# Substitutions in an antibody Fv against a CSD domain-containing protein

The target is a CSD domain-containing protein from Sphingomonadales: MSHFGKIKWYNSGKGSGTILPEEGGDALPFRKSDLQQEGQEPKSDQRYSYETSEVDGGKKRAVNLRQQGESQTVEEQARAQQG

The starting Fv, numbered sequentially along each chain (H: marks heavy-chain residues, L: light-chain residues, and target residues have no prefix): VH: QVQLVQSGAEVKKPGASVKVSCKASGYTFTDDFIHWVRQAPGQGLEWMGYIDPKDGKTKYAQNFQDRVTMTRDTSISTAYMELSRLRSDDTAVYYCAREDDELALTSPAYWGQGTTVTVSS VL: DIVMSQSPSSLSASVGDRVTITCKSSQSLSDLFDIEFVLAWYQQKPGKSPKLLIYWASYRLSGVPDRFSGSGSGTDFTLTISSLQPEDFATYYCQQDYDYSTFGQGTKLEIK

Predicted starting complex, target first:
Amino acid sequence: MSHFGKIKWYNSGKGSGTILPEEGGDALPFRKSDLQQEGQEPKSDQRYSYETSEVDGGKKRAVNLRQQGESQTVEEQARAQQG
Amino acid sequence: QVQLVQSGAEVKKPGASVKVSCKASGYTFTDDFIHWVRQAPGQGLEWMGYIDPKDGKTKYAQNFQDRVTMTRDTSISTAYMELSRLRSDDTAVYYCAREDDELALTSPAYWGQGTTVTVSS
Amino acid sequence: DIVMSQSPSSLSASVGDRVTITCKSSQSLSDLFDIEFVLAWYQQKPGKSPKLLIYWASYRLSGVPDRFSGSGSGTDFTLTISSLQPEDFATYYCQQDYDYSTFGQGTKLEIK
């Protein structure tokens, strides 16, 4: 079941971060290995889709994270307008 | 089962270097970060740094930054920690330990048996 | 650099006692981070490697007895042993992994 949330924080050296569900509730931890997009470094407030996976005792982590909203560069915006 | 087996005890003179190995088995070596932690006699645990075995990237504690090198050889599932310019207060037991990525755990979860390094004149 | 300060440094107790060990960070980490996800507790017996007990501040690693519990937030964290057993006499360490990892100085738990 897919969910949506915003990255709260991500430490690129550790490959560790948390995502805040849009539907509310506690932040969910994730690791670099849970990111679907190679080379992607999540940044605070970026929107991602994710799935939940249960860990010890019924707690949840986020898995299969994929960025939904886009951070457009000036070059990307210019290219899209030329169209 | 998961095992981290470290190389044997070392006796070194001040100014020398030591390289400790940590051979992993029972899991996919590149899945989990390896930490190095030392413990001087009668003292607490001191974190030295970690390595991501997948790409070799490291982070070192500030007080070891210019003396420690952490490497790995993925073909033999082995991590290494080398400490240079040894002094007597580097005498300690040196541990390797791995995280558990499946639990999204960033803390060292499974520890090697330790390697005693003695630095004496 | 985040310093983890444990209290007490040593503690004498009897089998069956409830004991509490505290760990205090030099900075509040809860403002921007879920500090609970970077805090762990370890047990170490003489001549042995450390053993992870608690991760994410309050979660027992599989196989750890339920008499061990962790709690806390902000700068203050607690490990509790609800009914002390003979095998629980050891040294206990807290550890944070927010940026650079640091361990507390340890709490030695001795038989009374």

Every structure here, and every gain, loss or tie in binding, is a computational estimate rather than a measurement.

## L:Phe33→Tyr

L:Phe33, in CDR-L1, rests against the target's Trp9. Does tyrosine here improve binding?

No, the prediction is roughly neutral. L:Tyr33 meets Trp9 too, so the hydroxyl seems to add little. The starting design remains the template, the best design so far, on which the next variant is built.

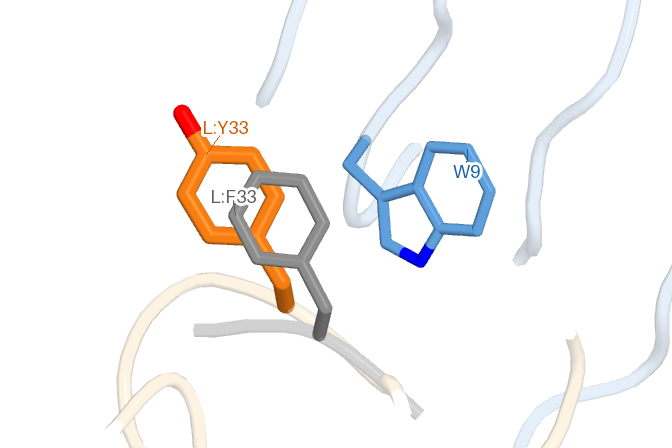
L:Phe33→Tyr beside Trp9, with the old side chain grey, the new one orange and the target's residues blue. Each close-up shows one of several predicted models, with close polar atoms joined by dashes; the discussion ignores those that don't recur across predictions.

## H:Phe33→Leu, H:Thr106→Leu and L:Tyr59→Asn

H:Phe33 touches Lys14, H:Thr106 touches Lys14 and Arg31, and L:Tyr59 lies against Lys59. Could these substitutions boost binding?

No, they are predicted to reduce it. L:Asn59 gains a hydrogen bond to the Asp56 backbone, but H:Leu106 stops packing against Lys14, and nearby CDR-H3 residues lose contacts with Pro29, Val55 and Arg61. That loop probably fits less well, though no single substitution can be blamed.

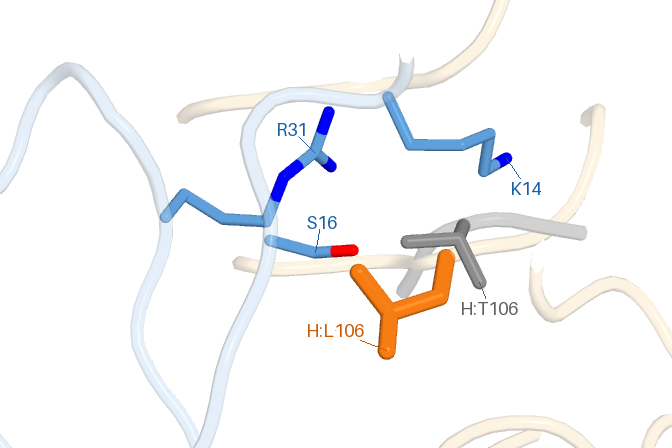
H:Thr106→Leu with the target's Lys14, Ser16 and Arg31.

## H:Thr106→Ser, L:Phe33→Asn and L:Tyr59→Thr

H:Thr106 contacts Lys14 and Arg31, while the two light-chain rings meet Trp9 and Lys59. Does shrinking all three favour binding or disfavour it?

It disfavours it in the model. The Fv shifts, H:Ser106 and L:Asn33 only graze the target, and L:Thr59 finds no stable partner. The lost packing may have helped hold the Fv in place.

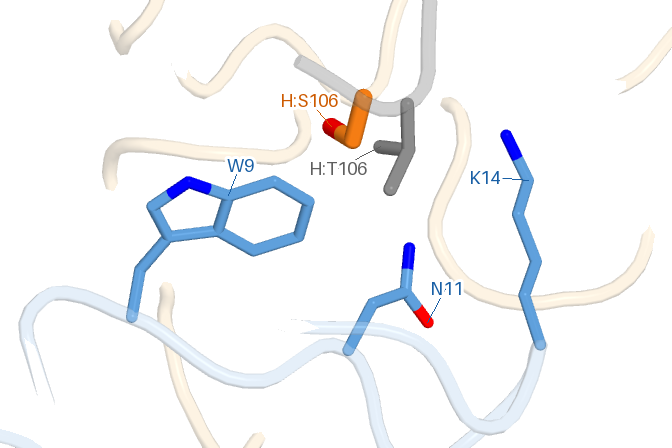
H:Thr106→Ser near Trp9, Asn11 and Lys14, with the old binder overlaid on the new pose.

## H:Asp101→Pro, H:Leu103→Ile and L:Asp99→Thr

In CDR-H3, H:Asp101 forms a salt bridge with Arg31, a hydrogen bond to Ser33 and a backbone hydrogen bond to Arg61. H:Leu103 touches Val55, and L:Asp99 brushes Asn11. True or false: this variant binds less tightly than the template.

True, as predicted. The model cannot place the Fv reliably, so contacts offer no explanation. Proline, lacking both a charge and a backbone NH, is one plausible cause.

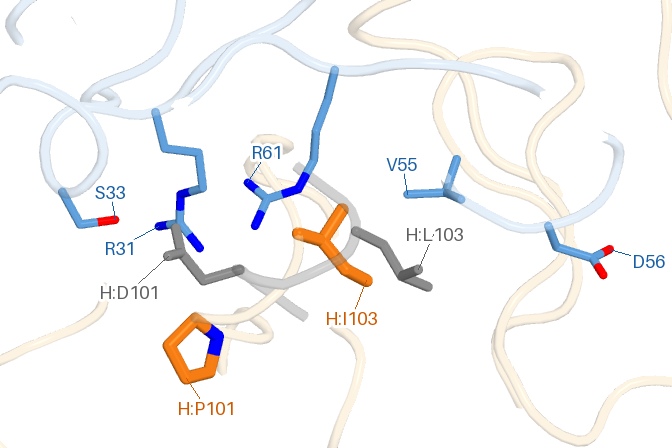
H:Asp101→Pro and H:Leu103→Ile with Arg31, Ser33, Val55, Asp56 and Arg61.

## L:Asp97→Ser

L:Asp97, in CDR-L3, makes a salt bridge with Lys14, as does H:Glu99. Would serine be a step backward?

No, it is a predicted step forward, and this variant becomes the template. L:Ser97 hardly reaches Lys14, so no new contact explains the gain. Perhaps two acids crowd this lysine, and H:Glu99 is enough.

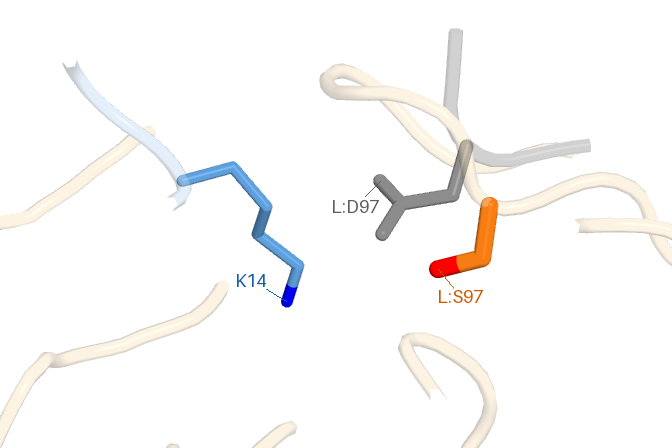
L:Asp97→Ser beside Lys14.

## H:Glu102→Asp

H:Glu102, in CDR-H3, holds Arg61 through a backbone hydrogen bond. Does a shorter acid improve binding?

No, computed binding gets worse. The backbone bond survives, while L:Asp34 loses a hydrogen bond to Trp9 elsewhere. The local contacts do not explain the decline.

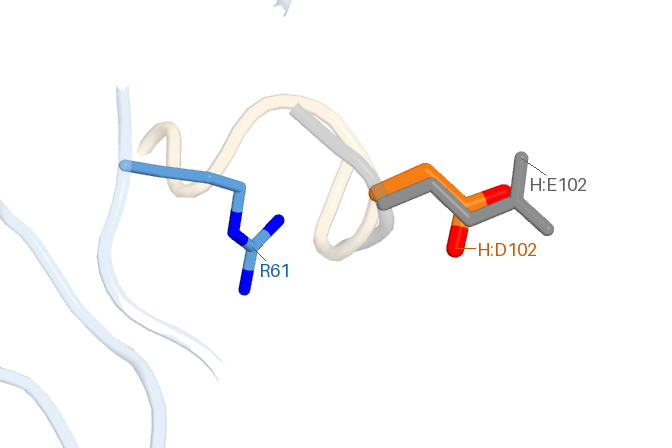
H:Glu102→Asp beside Arg61.

## H:Glu99→Asp

H:Glu99, in CDR-H3, forms salt bridges with both Lys14 and Arg31. Could aspartate boost binding?

No, predicted binding falls sharply. H:Asp99, one methylene shorter, keeps only Arg31, and L:Asp34 loses contacts with Trp9 and Thr18. With L:Ser97 in the template, Lys14 now has no salt bridge, which is the likely cost.

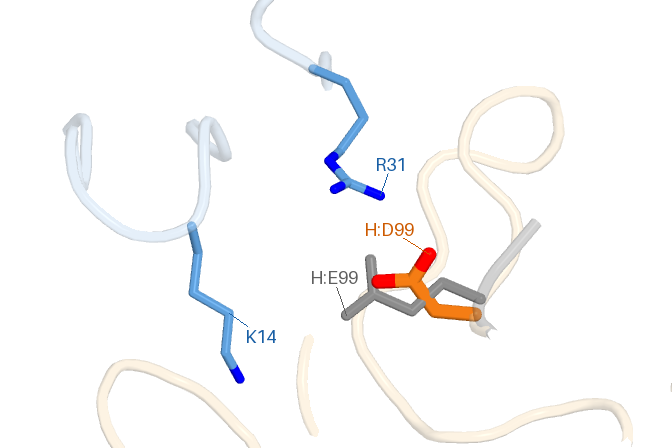
H:Glu99→Asp with Lys14 and Arg31.

## H:Phe33→Leu, L:Val38→Ile and L:Tyr98→Gly

H:Phe33 lies against Lys14, L:Val38 has no consistent partner, and L:Tyr98 in CDR-L3 covers Trp9 and Asn11. Does this combination favour binding or disfavour it?

The prediction strongly disfavours it. H:Leu33 still meets Lys14 and L:Ile38 reaches Trp9, but L:Gly98 offers only a backbone hydrogen bond to Asn11. Losing the tyrosine ring may matter most, although its effect is not isolated.

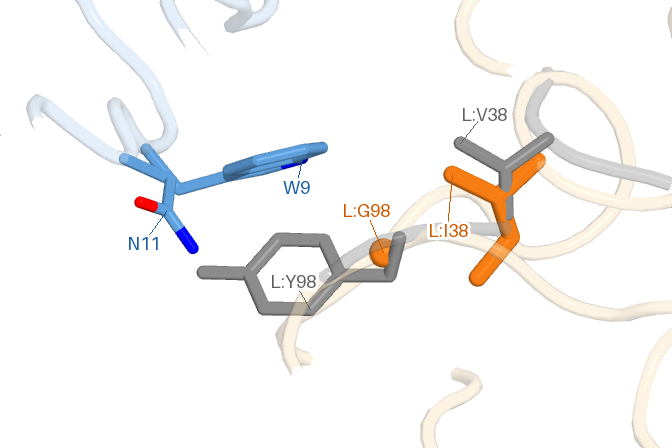
L:Tyr98→Gly and L:Val38→Ile with Trp9 and Asn11.

## H:Leu103→Arg, L:Tyr59→Trp and L:Ser97→Asp

H:Leu103 touches Val55, L:Tyr59 in CDR-L2 lies along Gly57, Gly58 and Lys59, and L:Ser97 grazes Lys14. True or false: this variant binds less tightly than the template.

False; it is predicted to bind more tightly, and all three substitutions enter the template. H:Arg103 adds a salt bridge to Asp56, L:Trp59 spreads over Pro29, Val55 and Lys59, and L:Asp97 pairs with Lys14 again. The new charge pair and broader ring plausibly outweigh the contacts L:Asp34 loses with Trp9 and Thr18.

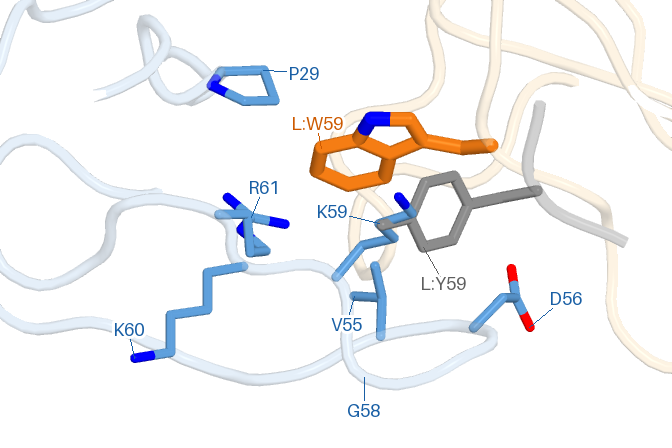
L:Tyr59→Trp among target residues including Pro29, Val55, Asp56 and Lys59.

## H:Glu102→Phe, L:Leu32→Asp and L:Trp59→Gln

H:Glu102 has its backbone bond to Arg61, L:Leu32 skims Lys8, Trp9 and Ser44, and L:Trp59 covers Pro29, Val55 and Lys59. Would replacing them be a step backward?

Yes, modelled binding worsens greatly. The Fv sits differently, with H:Phe102 on the patch the tryptophan covered and neither new light-chain residue in lasting contact. Removing one ring and adding another elsewhere may encourage a poorer arrangement.

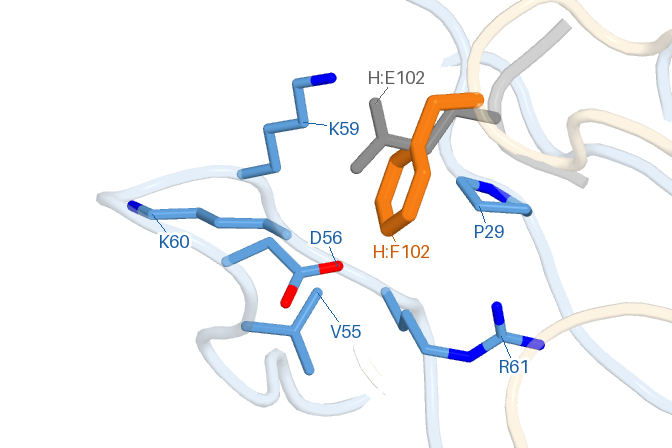
H:Glu102→Phe near Pro29, Val55, Lys59 and Arg61, with the old binder overlaid on the new pose.

## H:Glu99→Arg, H:Glu102→Trp and L:Asp97→Gln

H:Glu99 pairs with Lys14 and Arg31, L:Asp97 pairs with Lys14, and H:Glu102 makes a backbone bond to Arg61. Does replacing these acids improve binding?

No, predicted binding is far worse, and no dependable pose emerges to inspect. Removing three negative charges and adding a positive one probably suits this basic surface poorly.

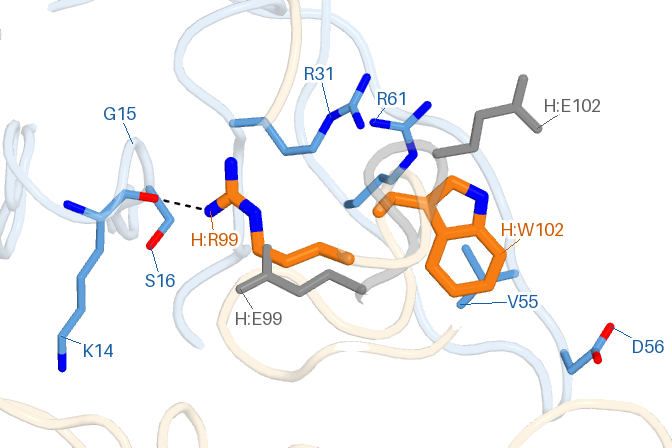
H:Glu102→Trp and H:Glu99→Arg among target residues including Lys14, Arg31 and Arg61.

## H:Glu99→Asp, H:Asp101→Tyr and L:Trp59→Arg

Both heavy-chain acids pair with Arg31, H:Glu99 also holds Lys14, and L:Trp59 rests on Pro29, Val55 and Lys59. Could this set boost binding?

No, a large drop is predicted. In a different pose, H:Asp99 pairs only with Lys14, H:Tyr101 leans on Pro29 and Arg61, and L:Arg59 lands near the similarly charged Lys8. Both that repulsion and the lost Arg31 salt bridges may contribute.

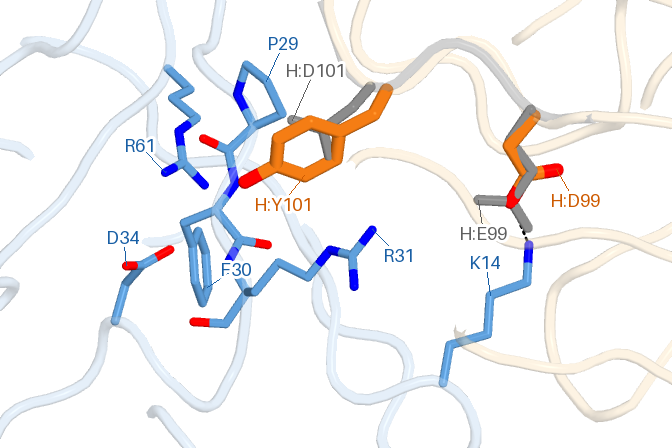
H:Asp101→Tyr and H:Glu99→Asp near Lys14, Pro29, Arg31 and Arg61, with the old binder overlaid on the new pose.

## H:Glu99→Asp on the current template

H:Glu99 still bridges Lys14 and Arg31, now in a template carrying H:Arg103, L:Trp59 and L:Asp97. Does shortening it favour binding or disfavour it?

It favours it in this prediction, and H:Asp99 joins the template. Again it pairs only with Arg31, but this time L:Asp97 holds Lys14 with a salt bridge and gains a backbone hydrogen bond to it. Giving each basic residue its own acid probably explains why the earlier result reverses.

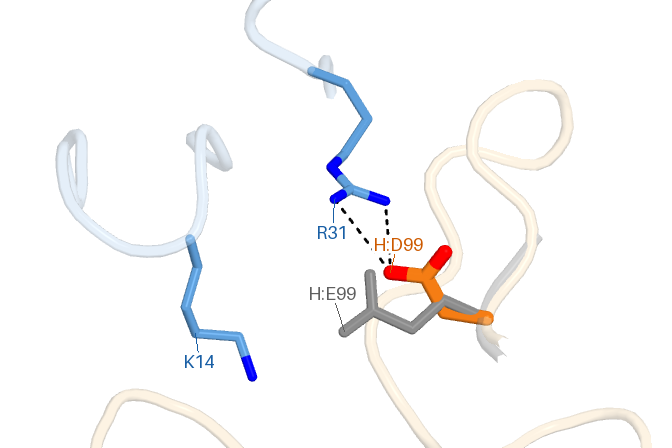
H:Glu99→Asp with Lys14 and Arg31.

## H:Asp101→Ser, H:Arg103→Asn and L:Tyr55→Arg

H:Asp101 engages Arg31, Ser33 and Arg61. Asp56 takes a salt bridge from H:Arg103 and a hydrogen bond from the framework residue L:Tyr55. True or false: this variant binds less tightly than the template.

True, and by a wide computed margin. H:Ser101 merely touches Arg31, H:Asn103 touches Val55, and L:Arg55 has no settled contact. Losing charge pairs at two sites is the likely reason.

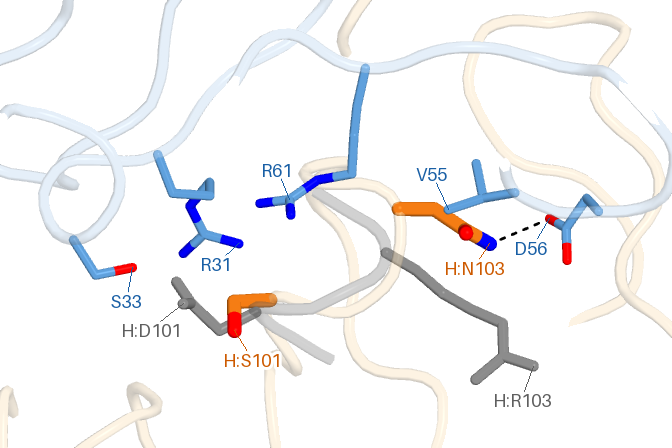
H:Asp101→Ser and H:Arg103→Asn with Arg31, Ser33, Val55, Asp56 and Arg61.

## H:Arg103→Leu

H:Arg103 lies against Asp56 and pairs with its charge. Would returning to leucine be a step backward?

Yes, predicted binding worsens. H:Leu103 touches Val55 and Asp56 but cannot form a salt bridge, and L:Trp59 loses Pro29 and Val55. This lone reversal suggests that arginine helps in its own right, probably through its charge.

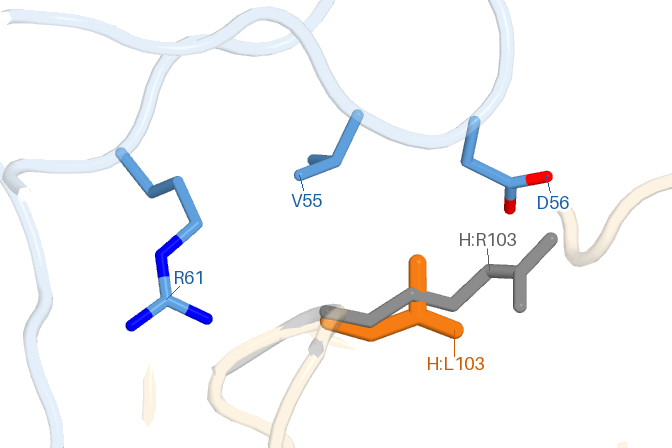
H:Arg103→Leu with Val55, Asp56 and Arg61.

## H:Asp101→Trp

H:Asp101 pairs with Arg31 and hydrogen-bonds to Ser33 and, through the backbone, Arg61. Does tryptophan improve binding?

No, it makes modelled binding far worse. H:Trp101 keeps the backbone bond and rests on Ser33, but the salt bridge and the Ser33 hydrogen bond disappear. Bulk apparently cannot replace the carboxylate.

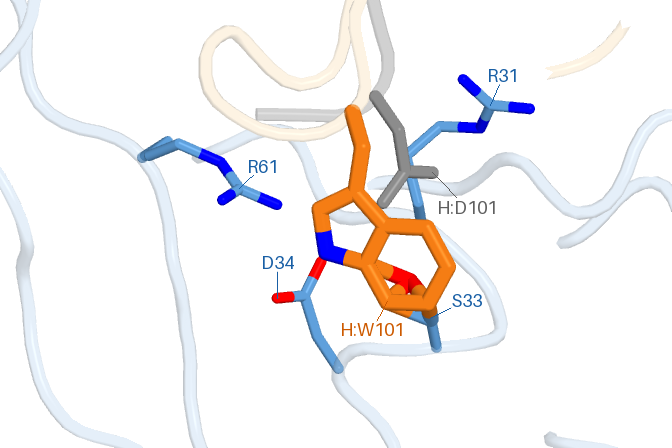
H:Asp101→Trp with the target's Arg31, Ser33, Asp34 and Arg61.

## H:Asp99→Leu

H:Asp99 forms a salt bridge with Arg31. Could leucine, similar in shape but nonpolar, boost binding?

No, binding is expected to fall steeply. H:Leu99 scarcely reaches Arg31, and H:Leu105 and H:Thr106 also lose contacts with it. The acid may position the arginine for the rest of the loop.

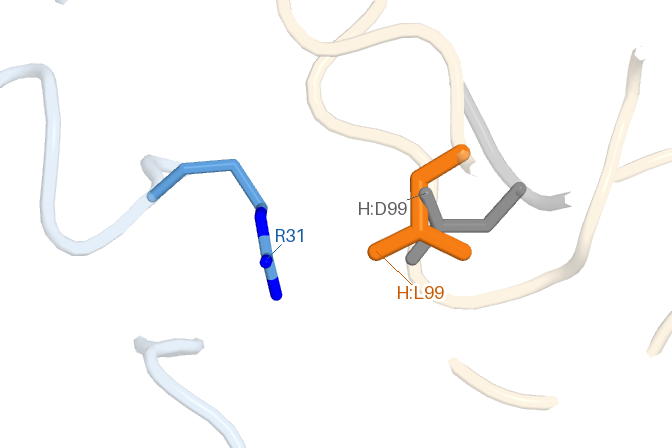
H:Asp99→Leu beside Arg31.

## What the target wants from a binder

The best design carries H:Glu99→Asp, H:Leu103→Arg and L:Tyr59→Trp. It has a confidently modelled interface and is predicted to bind far better than the starting Fv.

Its sequence is: VH: QVQLVQSGAEVKKPGASVKVSCKASGYTFTDDFIHWVRQAPGQGLEWMGYIDPKDGKTKYAQNFQDRVTMTRDTSISTAYMELSRLRSDDTAVYYCARDDDERALTSPAYWGQGTTVTVSS VL: DIVMSQSPSSLSASVGDRVTITCKSSQSLSDLFDIEFVLAWYQQKPGKSPKLLIYWASWRLSGVPDRFSGSGSGTDFTLTISSLQPEDFATYYCQQDYDYSTFGQGTKLEIK

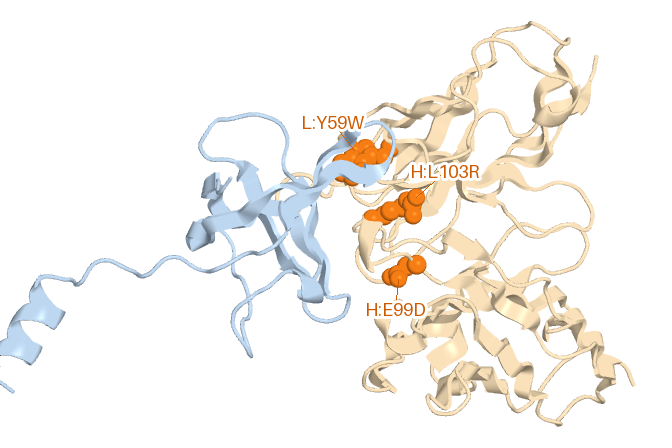
The whole final complex, with the target pale blue, the binder pale orange and the side chains that differ from the start as orange spheres.

The predictions favour acids facing Lys14 and Arg31. H:Asp99 and H:Asp101 hold Arg31, while L:Asp97 holds Lys14. These choices appear linked: aspartate beats H:Glu99 in a template where L:Asp97 serves Lys14, and does far worse in one with L:Ser97. The acidic Asp56 is best matched by the positive H:Arg103, with a hydrogen bond from L:Tyr55 alongside.

Around these charges, the favoured design places aromatic rings: L:Trp59 over Pro29, Val55 and Lys59, and L:Tyr98 on Trp9 and Asn11. It also keeps H:Thr106 against Lys14 and Arg31. Support for these three comes only from combined substitutions, whereas H:Glu102 beats aspartate in a direct comparison.

The predictions argue against removing the charge from H:Asp99, H:Asp101 or H:Arg103, leaving Lys14 without an acidic partner, or shrinking several packing side chains at once.